# Designing a nanobody against UPF0235 protein BJ993_003877

The target was UPF0235 protein BJ993_003877 from Nocardioidaceae.

Target sequence: MEIEPDQPWWRPEQGSTTTWLLSVRVQPGASRTGVAGPTGPEGAELKVRLASPPVDGRANEELVRWLARELGVPRSAVTLVRGQTSRSKQLRIDTTNRRS

Starting nanobody, numbered sequentially rather than by an antibody scheme: QVQLVESGGGLVQAGGSLRLSCAASRRTGSFAVMAWFRQAPGKEREFVAKIIIPFGVATYGDSVKGRFTISRDNAEYLVYLQMDSLKPEDTAVYYCAAGRNLRNTGIAESYDYWGQGTQVTVSS

A model of the two together, with the target as the first chain:
């Protein structure tokens, strides 16, 4: 029997002790970037409001910058792996150098 | 070397409130999850609440939803459980726990570190 993660939006990457996968649904055009909580069926995505214009590329830049700050990791540790042009995005996060 | 120490337990009347604290010897950002469990006499430990770190997302057991709130302090060495509208069935020893993974976090066996527990008694 395979053990399922409790948090489908935030889970360890298979085969790694330091890499995490994050599934988000972004909402650009907010006054401040922040977490709005789990959203969608079974809470599959973490809703994140972004303080960015709803234009190509800027939302992604703000998301990566904010995540690096929130997680205490370098920007290079945060990789957008799916959803470059979609509000539904998946990111890979390397926590090797996360500040304690 | 991780130490978790609970405080704030006691005797309270039904309908009352209590705030539990869990002091961690490391910043809570060192963990993937922190949680409260409780155990009444003759029963298995029961999941009460958890907070997913770093994002601060809280999840609650069905029996406490709407009455209990888990949070952490700005210095990130403390986790709290605010317990409102207490009922006699909330009587238990409450344990703080911390874990490094997010699998099966409703199960006590998934947690790496535990406090000694603090007694909460709710009288009718």
């Amino acid at each position: 029997m395979e053990i399922e993660p409790d948090q489908p939006w935030w889970r360890p990457e298979q085969g790694s002790t330091t890499t995490w996968l994050l599934s988000v649904r972004v909402q650009p055009g907010a006054s401040r970037t922040g977490v709005a909580g789990p959203t969608g069926p079974e809470g599959a995505e973490l809703k994140v409001r972004l303080a960015s214009p709803p234009v190509d590329g800027r939302a992604n830049e703000e998301l990566v910058r904010w995540l690096a700050r929130e997680l205490g990791v370098p920007r290079s540790a945060v990789t957008l792996v799916r959803g470059q042009t979609s509000r539904s995005k998946q990111l890979r996060i390397d926590t090797t150098n996360r500040r304690s | 070397q991780v130490q978790l120490v609970e405080s704030g337990g006691g005797l309270v009347q039904a309908g009352g409130s209590l705030r539990l604290s869990c002091a961690a010897s490391r910043r809570t950002g060192s963990f993937a999850v922190m949680a409260w469990f409780r155990q009444a006499p003759g029963k298995e430990r029961e999941f009460v609440a958890k907070i997913i770190i770093p994002f601060g997302v809280a999840t609650y057991g069905d029996s406490v939803k709407g009455r209990f709130t888990i949070s952490r302090d700005n210095a990130e060495y403390l986790v709290y459980l605010q317990m409102d509208s207490l009922k006699p069935e909330d009587t238990a020893v409450y344990y703080c726990a911390a874990g490094r993974n997010l699998r099966n976090t409703g199960i006590a066996e998934s947690y790496d570190y535990w406090g000694q527990g603090t007694q909460v008694t709710v009288s009718s």

All structures and binding outcomes here were predicted by computation, and none was measured in an assay.

## The CDR2 and CDR3 loops

The first variant carried Thr105→Tyr in the binder's CDR3. The starting design, which served as the initial reference, had no reliable binding pose, so Thr105 had no assignable contacts. The mutation was predicted to be neutral. The larger aromatic side chain left the pose just as uncertain.

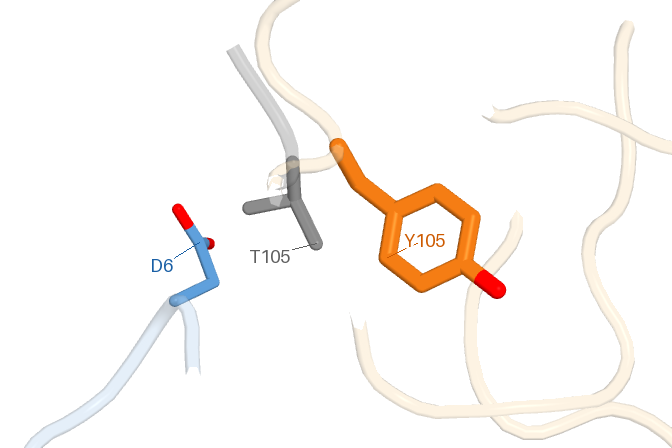
Thr105→Tyr near target Asp6, with the old side chain in gray, the new one in orange and target residues in blue. Dashes in these pictures mark polar contacts in a single prediction; the text follows the consensus of the predictions, so the two can differ.

Leu102→Gln changed another CDR3 residue without known partners. The prediction was again neutral, and with this polar amide the nanobody still had no settled placement.

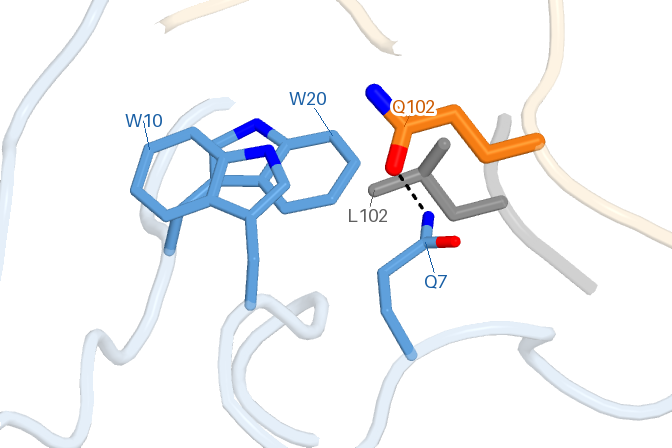
Leu102→Gln with target Gln7, Trp10 and Trp20.

In CDR2, Thr59→Ser removed a methyl group from a residue whose contacts were equally undefined. This too was predicted to be neutral. No dependable pose emerged, and the starting design remained the reference.

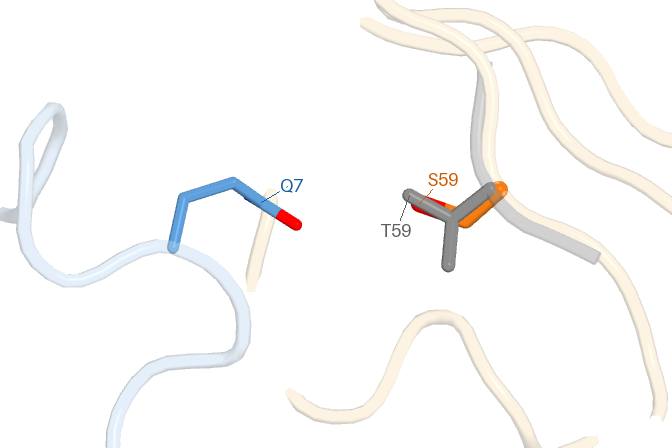
Thr59→Ser beside target Gln7.

The next variant combined Gly56→Ser in CDR2 with Leu102→Phe in CDR3, neither original residue having established contacts. The pair was predicted to be strongly beneficial and became the reference. A credible pose appeared, with Phe102 resting against the target's Trp10, Trp20, Leu71 and Arg98, while Ser56 made no consistent contact. A flat ring plausibly suited those tryptophans, but serine could also have helped by restricting the loop, so neither mutation could take sole credit.

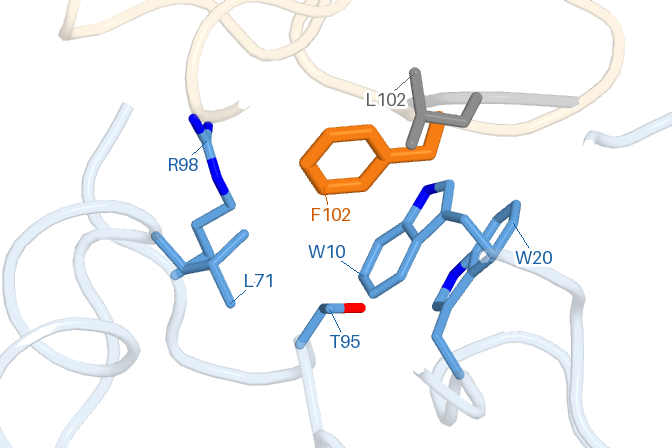
Leu102→Phe with target Trp10, Trp20, Leu71, Thr95 and Arg98, the earlier binder superimposed on the variant's pose.

Gly106→Asp added a negative charge at a CDR3 position that had no persistent target contact. It came out neutral in the prediction and was not kept. The carboxylate lay near the target's Asp6, although the like charges carried no evident penalty.

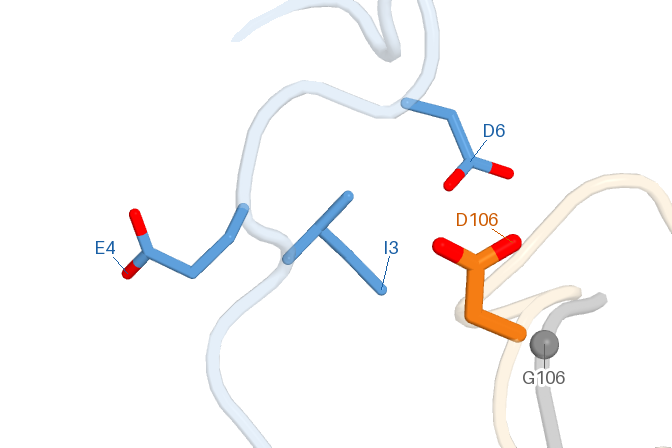
Gly106→Asp with target Ile3, Glu4 and Asp6.

## Around the target's Leu71 and tryptophans

Pro54→Leu replaced a CDR2 residue that lay against Glu70 and Leu71 in a target helix. The substitution was predicted to be strongly deleterious, and the pose became unreliable. Leucine is hydrophobic too, so the likely loss was proline's compact shape or its restraint on the backbone.

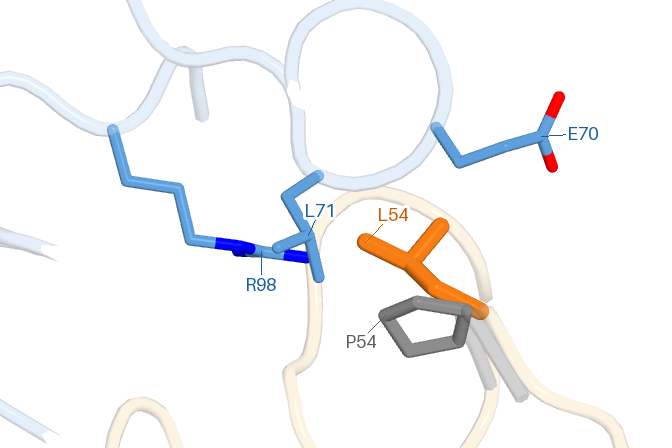
Pro54→Leu with target Glu70, Leu71 and Arg98.

Phe102→Tyr added a hydroxyl to the binder ring that touched the target's Trp10, Trp20, Leu71 and Arg98. The predicted effect was deleterious. Tyrosine kept the tryptophan contacts but lost Leu71 and Arg98, suggesting that the polar tip did not fit where phenylalanine had sat.

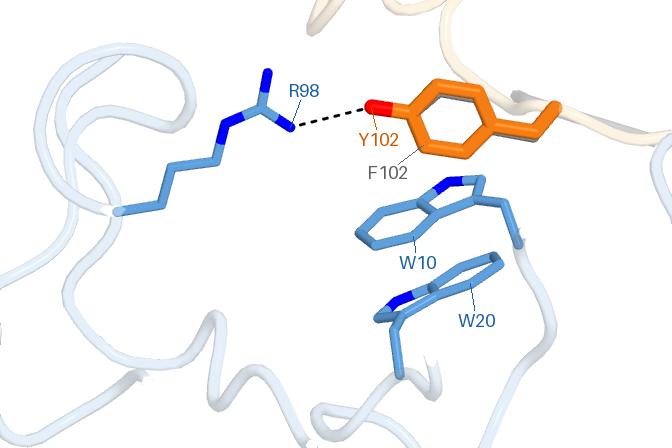
Phe102→Tyr with target Trp10, Trp20 and Arg98, the earlier binder superimposed on the variant's pose.

Ala32→Leu in CDR1 was paired with Gly106→Lys in CDR3. The alanine had only grazed the target's Arg98, and the glycine had no regular partner. Together they were predicted to be strongly deleterious. Leu32 packed against Arg98, while Lys106 found no lasting contact. Binder Phe102 lost target Leu71 and Arg98, although binder Phe55 gained target Trp66 and Leu67, and binder Arg103 reached target Ile3. Leucine may have crowded Arg98, but the two mutations' effects could not be separated.

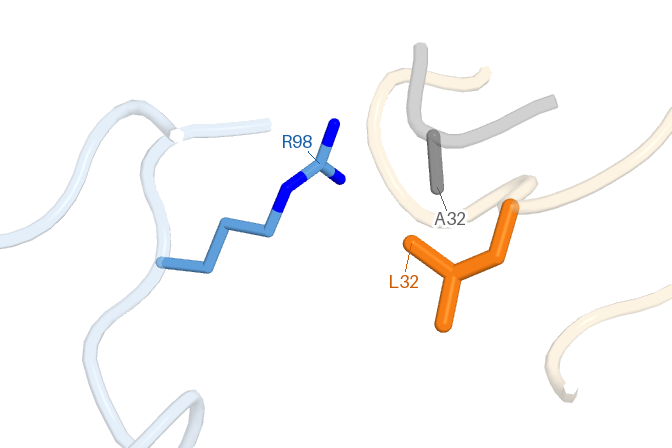
Ala32→Leu beside target Arg98.

Ile52→Met altered a CDR2 residue that leaned on the target's Trp9. This variant was predicted to be beneficial and took over as the reference. Met52 touched both Trp9 and Trp10, probably because its longer, unbranched side chain could follow the indole surfaces. In the binder's CDR1, Gly29 gained a backbone hydrogen bond to target Arg98, and Ser30 met target Ser100. Binder Phe55 traded target Trp10 for Trp66, and binder Phe102 lost target Leu71.

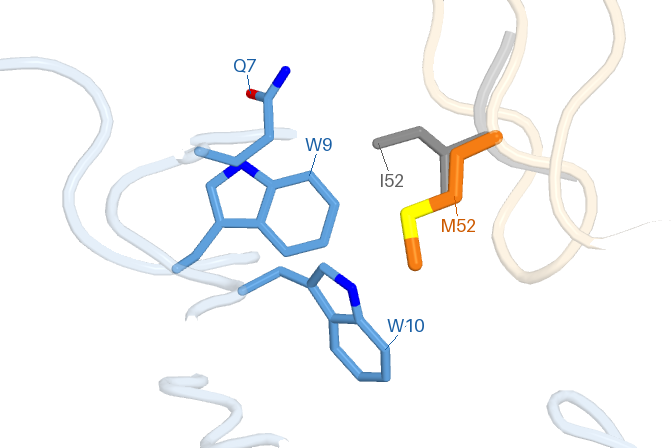
Ile52→Met with target Gln7, Trp9 and Trp10.

## Around the target's Arg98

Pro54→Asn put an amide in place of the binder proline, which now contacted only the target's Leu71. A strongly deleterious effect was predicted. Yet asparagine kept that contact and formed hydrogen bonds to target Arg98 and the backbone of target Glu70. With both leucine and asparagine faring badly, the loop geometry imposed by proline seemed to matter more than extra bonds.

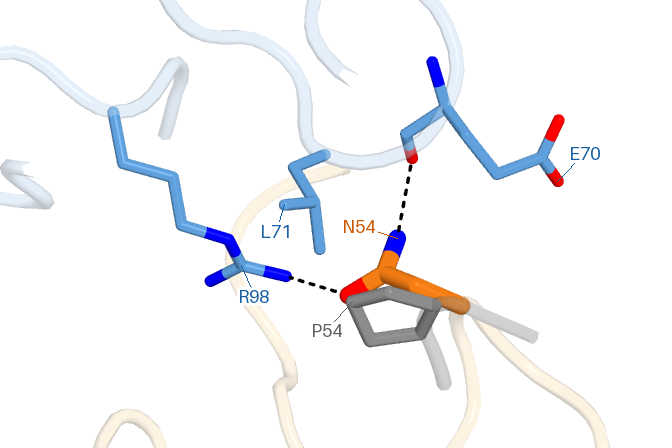
Pro54→Asn with target Glu70, Leu71 and Arg98.

Phe31→Tyr changed a CDR1 residue that engaged the target's Arg98 through a backbone hydrogen bond. It was predicted to be deleterious. That bond survived, while the one from binder Gly29 to Arg98 disappeared. CDR1 may have shifted, but the contacts did not clearly explain the cost of the hydroxyl.

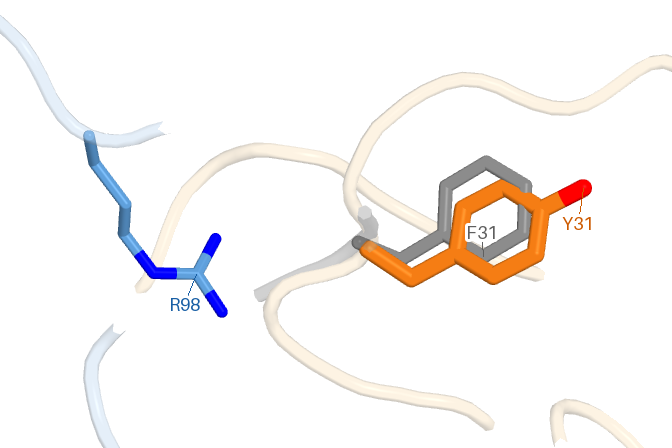
Phe31→Tyr beside target Arg98.

Phe102→Tyr was tried again in the Met52 background, where the phenylalanine touched the target's Trp10, Trp20 and Arg98. Here the prediction was strongly deleterious. Tyrosine once more held the tryptophans and lost Arg98. CDR2 also rearranged: Met52 lost target Trp9, Pro54 regained target Glu70, and Phe55 exchanged target Val35 and Trp66 for Trp10 and Leu22. The hydroxyl apparently disturbed the fit well beyond its own position.

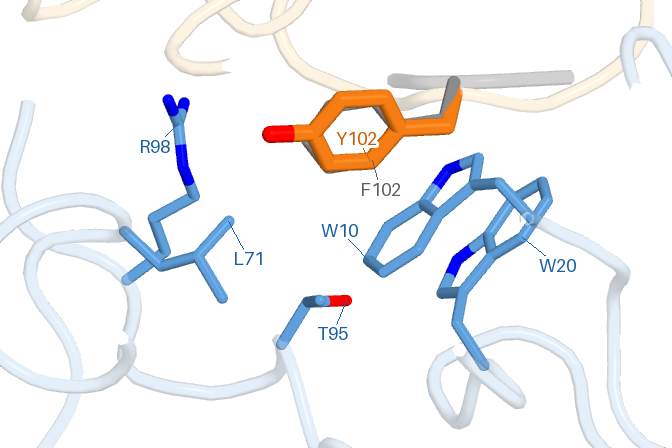
Phe102→Tyr with target Trp10, Trp20, Leu71, Thr95 and Arg98.

Ala32→Asp placed a carboxylate where the binder's alanine had lightly brushed the target's Arg98. The mutation was predicted to be strongly deleterious. A salt bridge to Arg98 did form, but the backbone hydrogen bonds from binder Gly29 and Phe31 to that arginine were lost. As with leucine, a larger side chain here probably interfered with the way Arg98 lay against the binder.

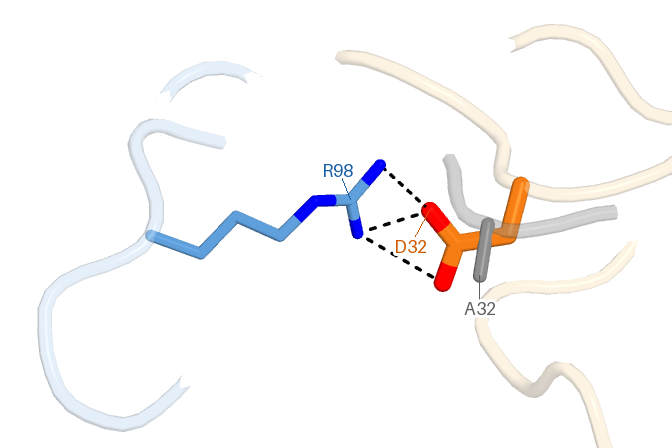
Ala32→Asp beside target Arg98.

## The target's Asp6 and hydrophobic patch

Gly106→Arg introduced a long, basic side chain where the binder still made no stable contact. Predicted to be beneficial, it gave the new reference. Arg106 packed against the target's Asp6 and formed a salt bridge with it. Aspartate could not make this pairing and lysine had not made it in the earlier double mutant, so arginine's reach and broad guanidinium group probably helped. The bond from binder Gly29 to target Arg98 was lost, suggesting that it was dispensable.

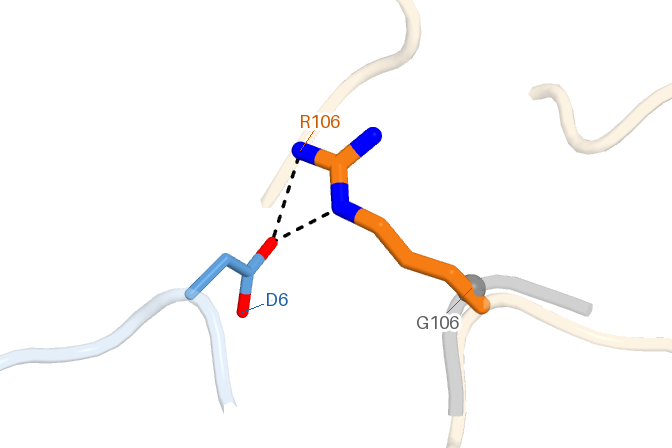
Gly106→Arg beside target Asp6.

Phe55→Trp enlarged a CDR2 ring surrounded by the target's Trp9, Val35, Leu46, Trp66, Leu67, Glu70 and Leu71. This was predicted to be strongly deleterious, leaving no trustworthy pose. Phenylalanine probably filled the largely hydrophobic pocket already, with too little room for an indole.

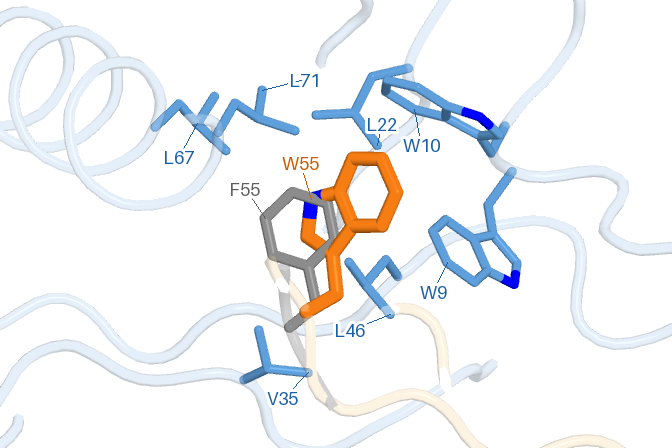
Phe55→Trp with target Trp9, Trp10, Leu22, Val35, Leu46, Leu67 and Leu71, the variant superimposed on the earlier design's pose.

## Other CDR3 positions

Arg100→Thr and Ile107→Ser changed two binder residues that had no sustained contact with the target. The combination was predicted to be neutral and was not retained. Neither replacement engaged the target, and a new contact between binder Thr59 and target Asp6 brought no apparent advantage.

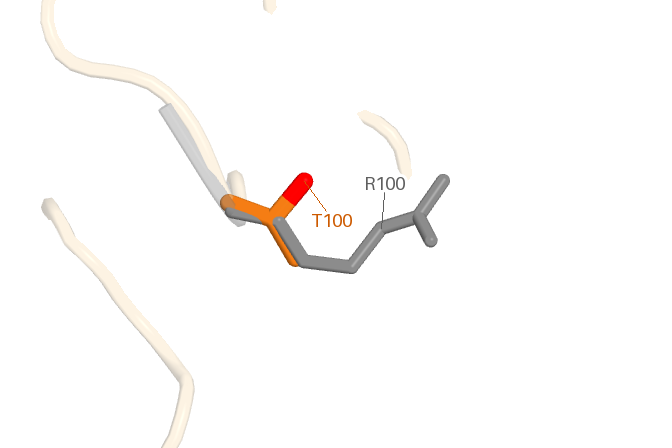
Arg100→Thr, with no target residue close enough to draw.

Arg100→Thr was then paired with Ser110→Gly, at another binder position without a target partner. The predicted result was neutral, so the reference stood. Both new residues stayed out of the interface, which likely explained why losing a charge and adding flexibility mattered little.

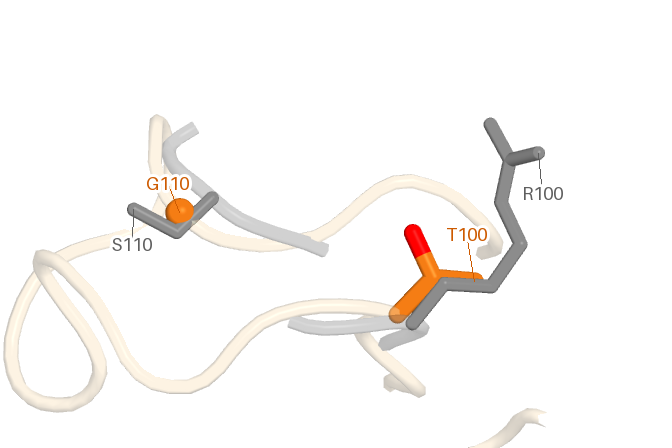
Arg100→Thr and Ser110→Gly, with no target residue in drawing range.

Gly99→Ser with Ser110→Gly likewise altered binder residues that did not hold on to the target. These were also predicted to be neutral and were not carried forward. Neither gained a contact, and the loop seemed to tolerate the exchange.

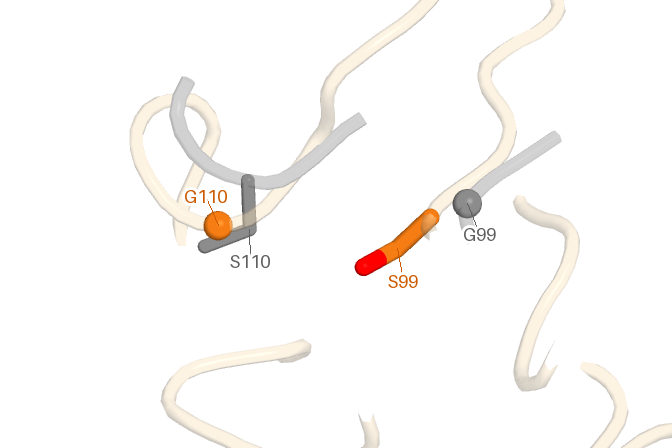
Gly99→Ser and Ser110→Gly, with no target residue near enough to show.

## What the predictions favored for this target

The best design carried Ile52→Met, Gly56→Ser, Leu102→Phe and Gly106→Arg. It had a confidently modelled interface and was predicted to bind far better than the starting nanobody.

Final sequence: QVQLVESGGGLVQAGGSLRLSCAASRRTGSFAVMAWFRQAPGKEREFVAKIMIPFSVATYGDSVKGRFTISRDNAEYLVYLQMDSLKPEDTAVYYCAAGRNFRNTRIAESYDYWGQGTQVTVSS

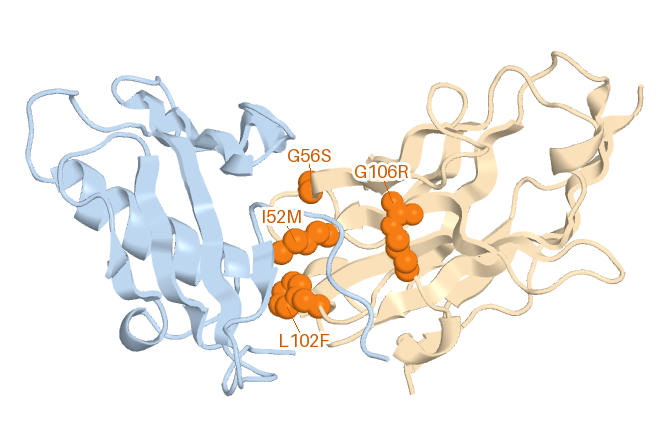
The final complex, with the target in pale blue, the binder in pale orange and side chains that differ from the start as orange spheres.

The predictions favored a closely fitted hydrophobic center built on two binder phenylalanines. Phe55 occupied the target pocket lined by Trp9, Val35, Leu46 and the helix from Trp66 to Leu71, while Phe102 lay against target Trp10, Trp20, Thr95 and Arg98. Around them, the models preferred a flexible methionine at binder position 52, against target Trp9 and Trp10, and a rigid proline at 54, against target Leu71. Binder Val57 added packing with target Trp9 and Pro38, and binder Arg103 with target Trp20, though neither position was varied.

Among the polar contacts, the target's Asp6 was matched by positive charge, forming salt bridges with binder Lys50 and Arg106. The target's Arg98 was best served by a backbone hydrogen bond from binder Phe31, with a small alanine next door at 32.

The predictions argued against a larger ring at binder position 55, a hydroxyl on the ring at 31 or 102, replacing Pro54, and aspartate or probably other bulk at 32. New hydrogen bonds and salt bridges did not appear to compensate for disturbing the existing fit, and the mutations tried at binder positions 99, 100, 107 and 110 offered no predicted gain.